Side-chain replacements in a minibinder against a Streptomyces SRPBCC family protein

The binder covers a patch of helices and loops on an SRPBCC family protein from Streptomyces, where aromatic and aliphatic side chains lie among a few charged ones. The binder itself has 66 residues, in two helices joined by a loop. All structures and binding outcomes here are computed, not measured.

Target sequence: MPAAAVSLAADCRAGPAGCYDLYTYGYTLGLHPFTGPDAVRRQLTDHFWLFPVSGGCAGRIRAGARCELLGGNPVEVEYIGDDFFQINTLPGHQLGRGMHIRFAFSRTLGFHTMTVRAWQDRPTDCTGEAFCNGVNRAFAWVTWRVLAKTLRFTAYAA

Starting binder: MDFFRRFRDPLRELASFFANIARQVRREARRNGGGSSSVRRFLRDIAPDLIELFIIFFLFFRRHRR

Structure prediction before any mutation:
């Protein structure tokens, strides 16, 4: 095996391949056969107060925006696509920098799902440690469940 | 290590998060002609989740108490 390729560097902005995968959670948003998943994404990114933020972003966001999530944890918006958006943690975040979280929206046979996938460039002191990462995963699971319930209420109301 | 201070403030942040959600859900209900009962049902539906977030914090705080 050739030694020494120094690595690197999977481009973790693009996806979790070659990166430190943290979790993938799915949340049902219900049966809404006449709404596109892009509309759900727009509802969230046009009204970002729905997101668990504490500062920096409250309305329509765009790629490159910087926000503070719960606890003052800084993130940037990496991508806004048709039916997904993705954030990345910045220096000062309690879970360490370089954690990418993608929120993807899909519709299958009229049923909507929000899929939340998180991965990191490399493990940090917290996410590389079983207890601290366990807290991260548990807190994330419930936090995004609240977001999903809020979207069920707000994204499909006429 | 300053774990206790690090996690005390998230309780305040959870309260702020809940208040923000409640405010915005009331705004959406008004736009759609919805009454206060639909907002109350929604808030009742997320209350267990907020309790669960608090419990996760409490267990984490307890394990890191000196």
């Amino acid at each position: 095996m050739p030694a020494a390729a120094v690595s690197l560097a999977a481009d973790c902005r693009a996806g979790p391949a070659g990166c430190y995968d943290l979790y993938t959670y799915g949340y049902t948003l219900g049966l809404h056969p006449f709404t596109g998943p892009d509309a759900v994404r727009r509802q969230l990114t046009d009204h970002f107060w729905l997101f668990p933020v504490s500062g920096g972003c409250a309305g329509r966001i765009r790629a490159g925006a910087r926000c503070e999530l719960l606890g003052g944890n800084p993130v940037e918006v990496e991508y806004i696509g048709d039916d997904f958006f993705q954030i990345n943690t910045l220096p000062g975040h309690q879970l360490g920098r370089g954690m990418h979280i993608r929120f993807a929206f899909s519709r299958t046979l009229g049923f909507h799902t929000m899929t939340v996938r998180a991965w990191q460039d490399r493990p940090t002191d917290c996410t590389g440690e079983a207890f601290c990462n366990g807290v991260n995963r548990a807190f994330a699971w419930v936090t995004w469940r609240v977001l999903a319930k809020t979207l069920r209420f707000t994204a499909y109301a006429a | 290590m300053d774990f206790f201070r690090r996690f005390r403030d998230p309780l305040r942040e959870l309260a702020s998060f809940f208040a923000n959600i409640a405010r915005q859900v009331r705004r959406e209900a008004r736009r759609n002609g919805g009454g206060s009962s639909s907002v109350r049902r929604f808030l009742r539906d997320i209350a267990p989740d907020l309790i669960e977030l608090f419990i996760i914090f409490f267990l984490f705080f307890r394990r890191h108490r000196r």

Each variant is made from the incumbent, the best design so far, and every replacement is in the binder.

The first variant combines Gln24Leu in helix 1 with Phe42Gln in helix 2. Gln24 rests on target Trp49, and Phe42 on target Lys149, Thr150 and Phe153. In the prediction, it seems to bind less strongly than the starting design. No reliable pose emerges; losing the broad aromatic contact may matter, but the replacements are not separated.

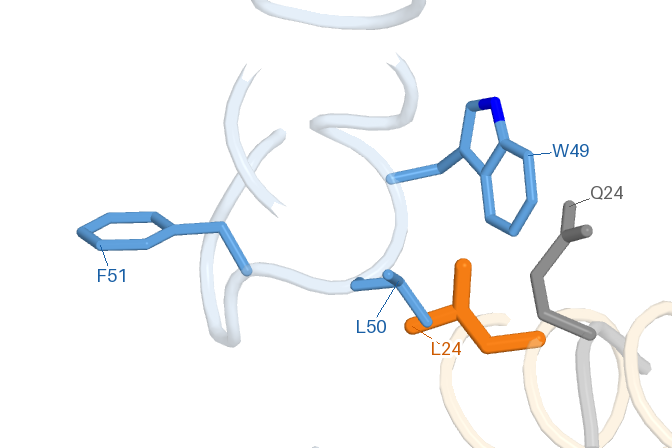
Gln24Leu, with the old side chain gray, the new one orange, and target Trp49, Leu50 and Phe51 blue. These views use one predicted model apiece and draw its polar contacts as dashes; only those that persist from model to model count as bonds in the text.

Asp49Lys and Glu52Arg reverse two charges in helix 2. Both acids form salt bridges with target Arg145, and Asp49 also with target Lys149. The pair appears to impair predicted binding severely. The binder cannot be placed with confidence, plausibly because positive side chains would now face a positive patch.

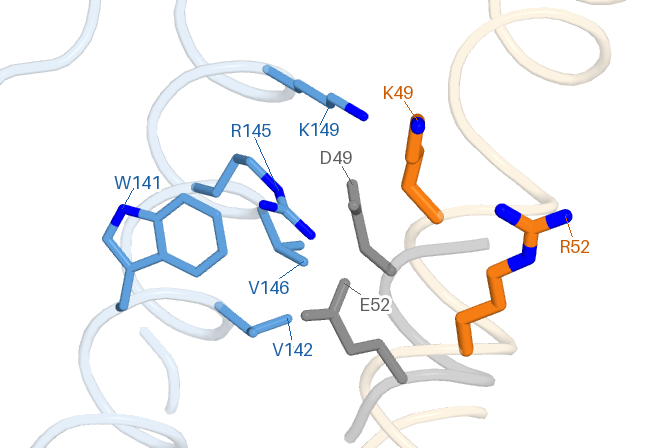
Asp49Lys and Glu52Arg, laid onto the earlier pose beside target Arg145 and Lys149.

Arg6Leu and Gln24Leu replace helix 1 residues that touch target Gln94 and Trp49, respectively. What this variant does to modelled binding is essentially nothing, and the incumbent stays. The pose shifts: Leu6 grazes target Leu95, Leu24 meets target Trp49, Leu50 and Thr150, and binder Val25 leaves target Phe153. Gains and losses may cancel.

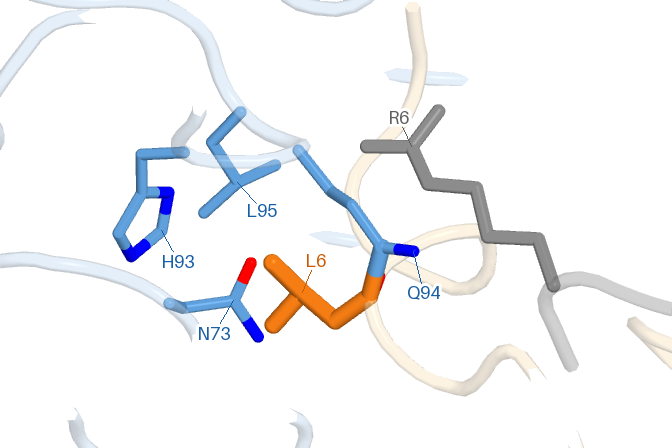
Arg6Leu near target Gln94 and Leu95, with the old binder laid onto the new pose.

Asn32Ala and Leu53Ala shorten a side chain in each helix. Asn32 only brushes target Ala157 and Ala158, whereas Leu53 sits against target Phe139 and Val142. Predicted engagement with the target likely fades. There is no dependable pose, so lost hydrophobic packing at binder position 53 is only a suspected cause.

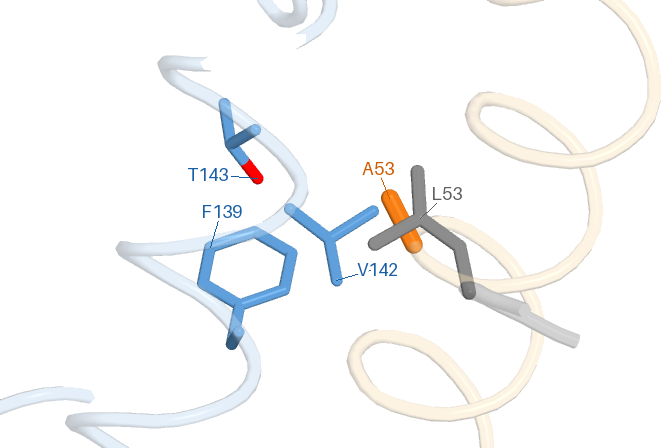
Leu53Ala beside target Phe139, Val142 and Thr143.

Asp49Lys returns with Glu52Pro, replacing the acids that face target Arg145 and Lys149. Computed affinity goes down sharply, and the pose is uncertain. Proline may disrupt helix 2, but both variants at these positions remove the salt-bridging acids, which suggests a shared cause.

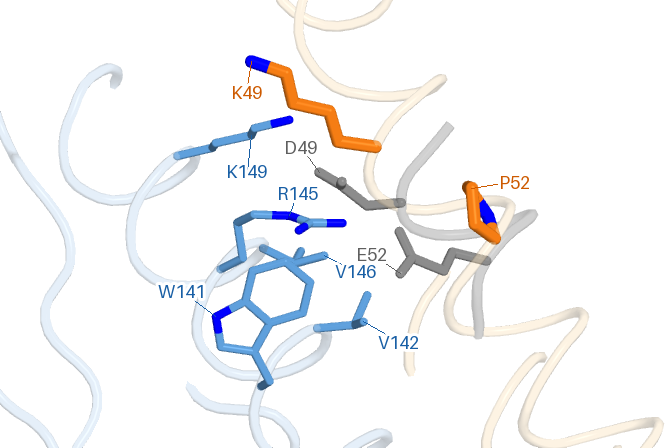
Asp49Lys and Glu52Pro, laid onto the earlier pose beside target Arg145 and Lys149.

Pro10Phe comes with Asp45Ser. Pro10, in helix 1, has no lasting target contact; Asp45, in helix 2, holds target Lys149 through a salt bridge and a backbone hydrogen bond. The modelled variant seems to bind more strongly than the incumbent, and both replacements carry forward. Phe10 reaches target Phe139, while Ser45 keeps only the backbone bond. Added aromatic packing and removal of a helical proline could outweigh the lost bridge, though neither replacement is tested alone.

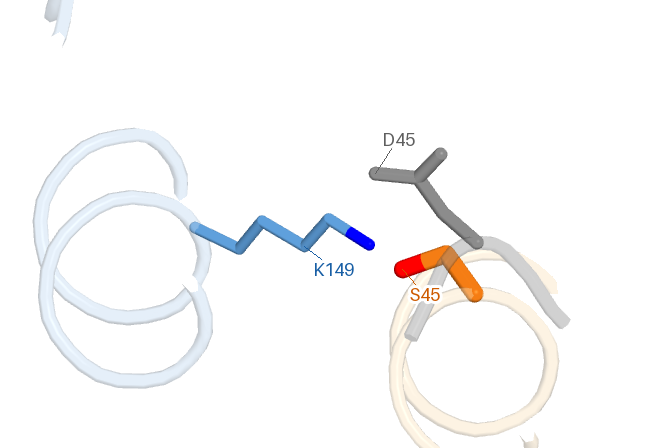
Asp45Ser beside target Lys149.

Ile46Phe and Phe60Met alter helix 2, where Ile46 touches target Lys149 and Phe60 touches target Cys132 and Val135. Together they appear to impair predicted binding. Phe46 adds target Val146, Met60 trades target Cys132 for Phe139, and binder Phe42 loses target Lys149. The new ring may crowd its neighbour, or flexible methionine may fit less well than a rigid ring.

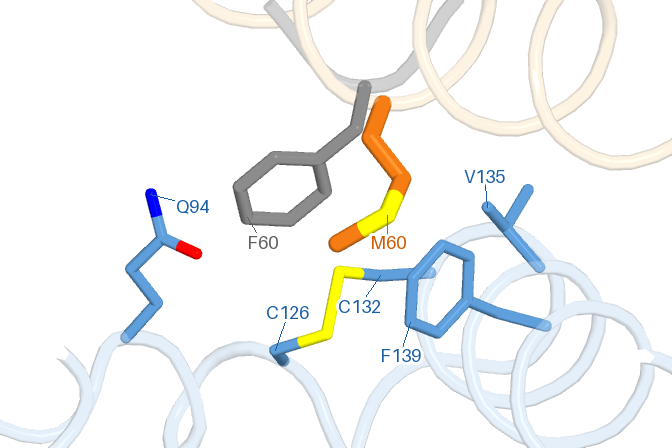
Phe60Met among target Cys132, Val135 and Phe139.

Val39Ala trims a helix 2 residue that just grazes target Phe153. Its computed effect is to reduce binding. Ala39 grazes the same ring, and the contacts do not explain the result.

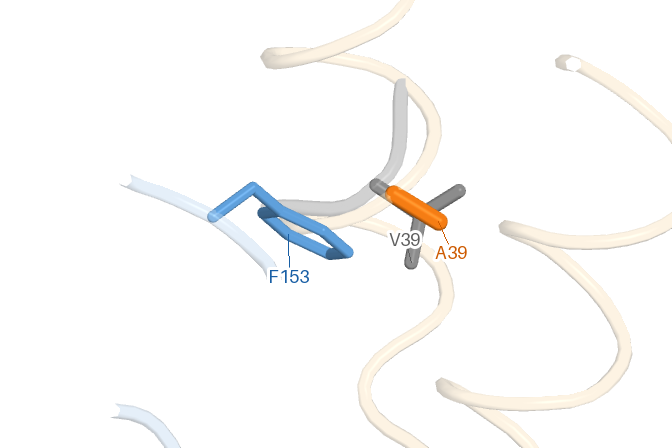
Val39Ala beside target Phe153.

Ile21Tyr and Ser38Tyr put a ring on each helix. Ile21 lies against target Trp49, and Ser38 hardly reaches target Phe153. Modelled engagement likely weakens. Tyr21 leaves target Trp49 and hydrogen-bonds to target Thr150, while Tyr38 settles on target Phe153. The new contacts may not repay the lost packing against the tryptophan.

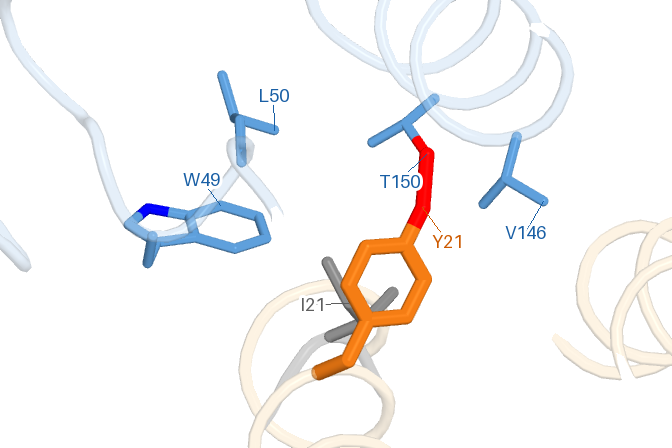
Ile21Tyr near target Trp49 and Thr150.

Phe17His accompanies Leu53Ile. Phe17, in helix 1, contacts target Pro52 and Leu70; Leu53 contacts target Phe139 and Val142. Under these replacements, predicted affinity goes down. Ile53 keeps both partners, whereas His17 loses target Leu70 and hydrogen-bonds to target Ser54 and the backbone of Phe51 and Pro52. Those bonds may not cover the cost of taking a polar ring out of water.

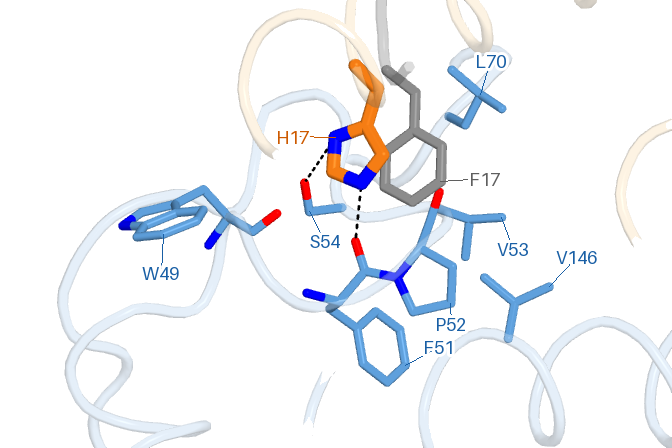
Phe17His among target Phe51, Pro52, Ser54 and Leu70.

Asn20Gly and Gln24Glu change two helix 1 neighbours of target Trp49, which Asn20 brushes and Gln24 leans on. This variant seems, by prediction, to bind less strongly than the incumbent. It has no trustworthy pose; glycine may loosen the helix, and a charge may sit poorly against the ring.

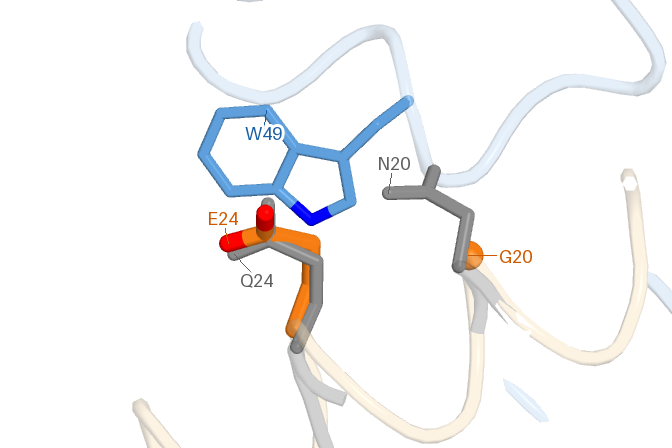
Asn20Gly and Gln24Glu beside target Trp49.

Glu52Asp and Arg63Lys preserve charge in helix 2. Glu52 pairs with target Arg145, while Arg63 pairs with target Glu129 and touches Phe131. The replacements appear to impair computed binding. Asp52 retains its salt bridge, Lys63 does not, and binder Ile21 loses target Trp49. Side-chain reach may matter as well as charge.

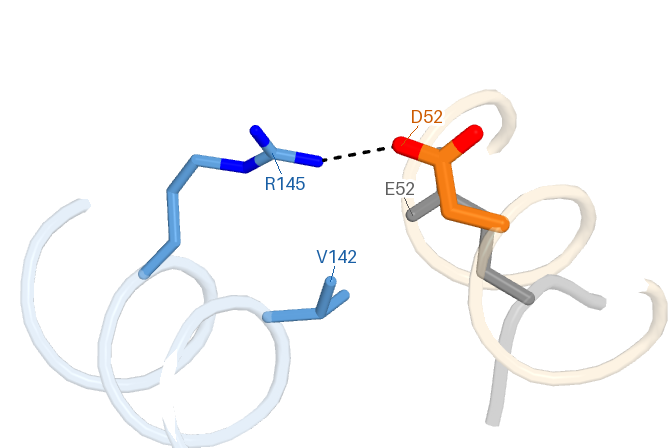
Glu52Asp beside target Val142 and Arg145.

Glu28Arg changes a helix 1 residue with no persistent target contact. What it does to predicted binding is improve it, making this variant the incumbent. Arg28 hydrogen-bonds to target His47 and lies against both that ring and target Trp49, so the gain probably comes from extending the interface.

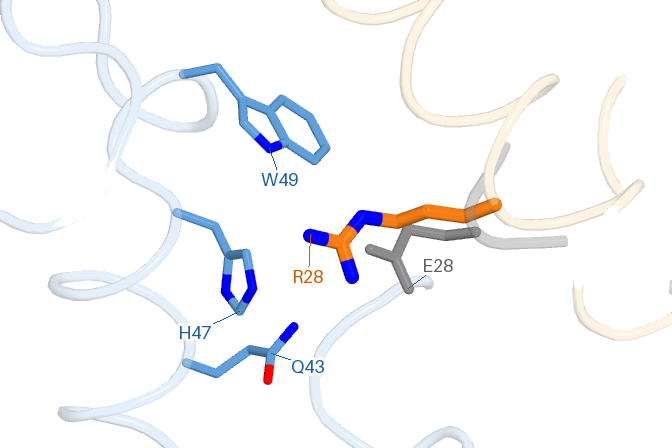
Glu28Arg near target Gln43, His47 and Trp49.

Asn20Arg and Arg28Ile follow, with Asn20 only skimming target Trp49 and Arg28 contacting target His47 and Trp49. Modelled engagement likely intensifies, and both are kept. Arg20 lies along target Trp49 and hydrogen-bonds to the target backbone at Trp49, Phe51 and Val53; Ile28 touches target Trp49 and Thr154. Arginine's reach and multiple donors plausibly suit exposed carbonyls, though the credit cannot be divided.

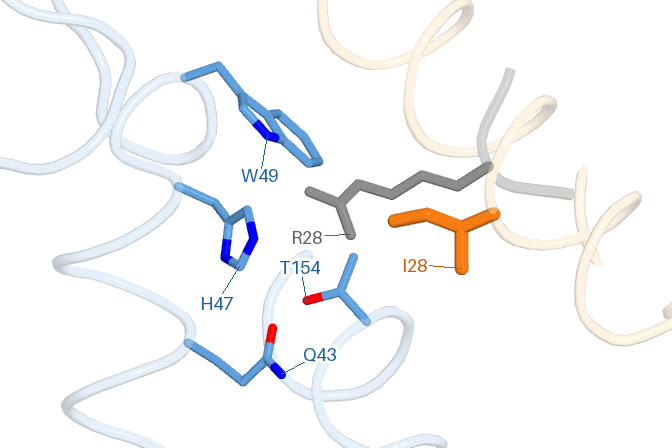
Arg28Ile near target His47, Trp49 and Thr154.

Gly34Ile adds a side chain in the binder's loop, where glycine makes no regular contact with the target. Computed affinity goes up, and the variant becomes the incumbent. Ile34 only brushes target Phe153, too little to explain the gain.

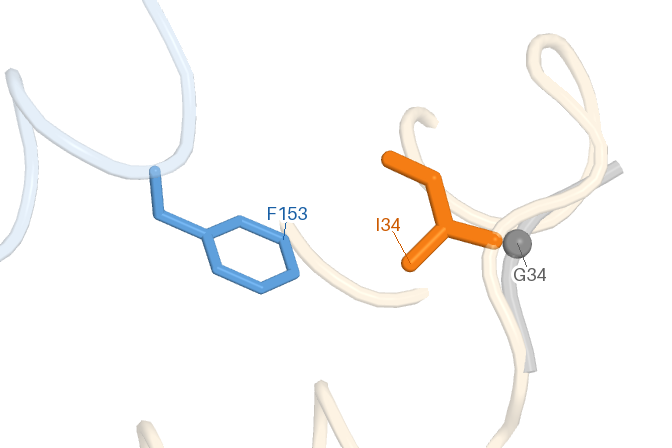
Gly34Ile beside target Phe153.

Phe17His now comes alone, replacing a ring that touches target Pro52, Leu70 and Val146. In the prediction, the variant seems to bind far less strongly than the incumbent. His17 again hydrogen-bonds to the target loop but gives up target Leu70 and Val146, and binder Arg20 loses its hold on target Trp49. Both histidine variants suggest that hydrophobic packing is worth more here than polar bonds.

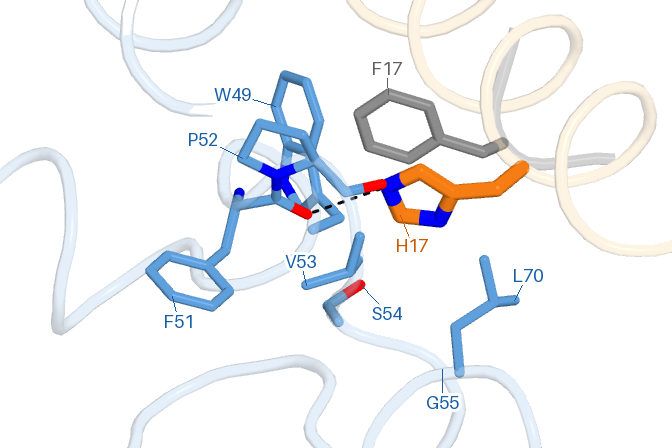
Phe17His among target Trp49, Pro52, Ser54 and Leu70.

Phe57Lys replaces a helix 2 ring that now scarcely reaches target Gln94. It appears to have no real effect on predicted binding and is not kept. Lys57 hydrogen-bonds to target Gln94 and rests against Phe139, perhaps making up for the lost ring.

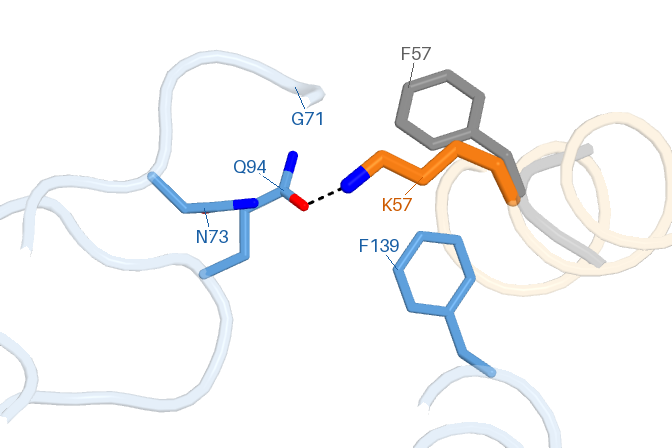
Phe57Lys near target Gln94 and Phe139.

Ile21Val and Val25Ile shrink one helix 1 side chain and enlarge another. Ile21 contacts target Trp49 and Thr150, and Val25 contacts target Phe153. Their modelled effect is to reduce binding. Ile25 keeps its partner, but Val21 only grazes its two, suggesting looser packing.

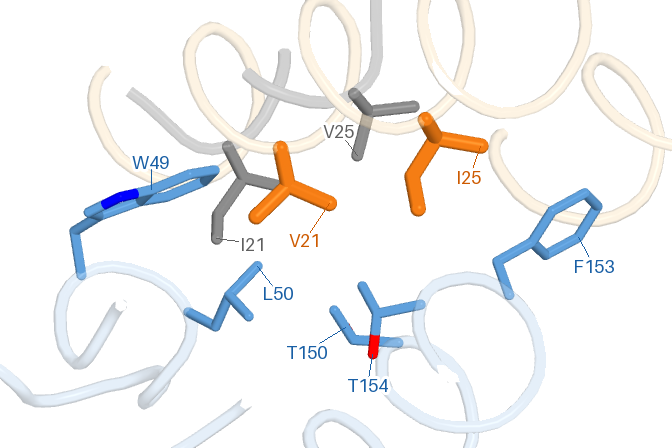
Ile21Val and Val25Ile beside target Trp49, Thr150 and Phe153.

Ile21Val alone removes one carbon from the side chain against target Trp49 and Thr150. Predicted engagement likely fades. Val21 retains only target Thr150, and binder Phe17, Arg20 and Ile28 also lose contacts. Since the tyrosine variant fares worse too, isoleucine probably has a size and shape suited to this site.

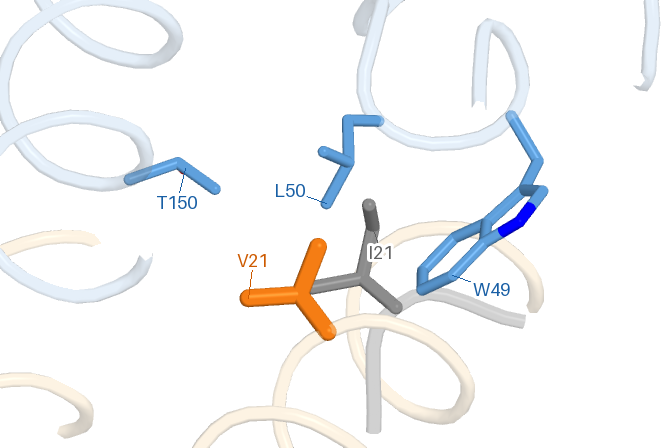
Ile21Val beside target Trp49, Leu50 and Thr150.

The best design overall is the incumbent established by Gly34Ile. Relative to the start, it carries Pro10Phe, Asn20Arg, Glu28Ile (by way of arginine), Gly34Ile and Asp45Ser. It is predicted to bind far better than the starting design, with a confidently modelled interface.

Final binder: MDFFRRFRDFLRELASFFARIARQVRRIARRNGIGSSSVRRFLRSIAPDLIELFIIFFLFFRRHRR

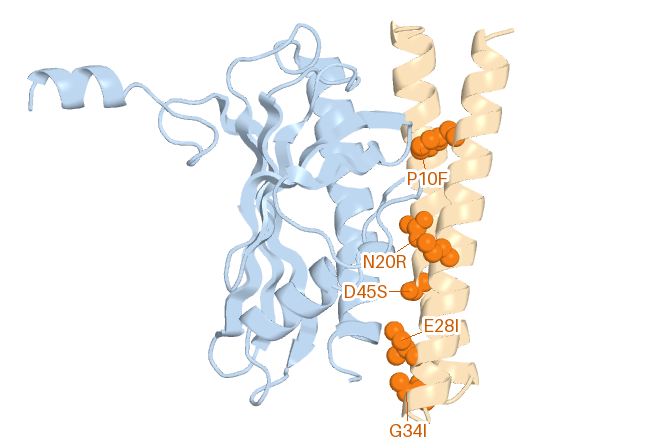
The final complex, with the target pale blue, the binder pale orange and side chains that differ from the start as orange spheres.

The predictions favor a hydrophobic face across both binder helices. On helix 1, that means phenylalanine at 17 against target Pro52, Leu70 and Val146, and isoleucine at 21 against target Trp49 and Thr150. They also favor an aromatic ring at binder position 10, arginine at 20 to reach the target backbone, and isoleucine at 28 against target Trp49, although each arrives with another replacement. Isoleucine at loop position 34 helps for unclear reasons.

On helix 2, the favored design keeps Phe42, Ile46, Leu53 and Phe60 for packing, Asp49 and Glu52 opposite the target's Arg145 and Lys149 patch, and Arg63 opposite target Glu129. Binder position 45 can do without its acid, at least alongside Phe10, and 57 tolerates lysine. The predictions argue against shrinking binder Ile21 or Val39, and most strongly against histidine at 17 or replacing the acidic pair with basic or helix-breaking residues.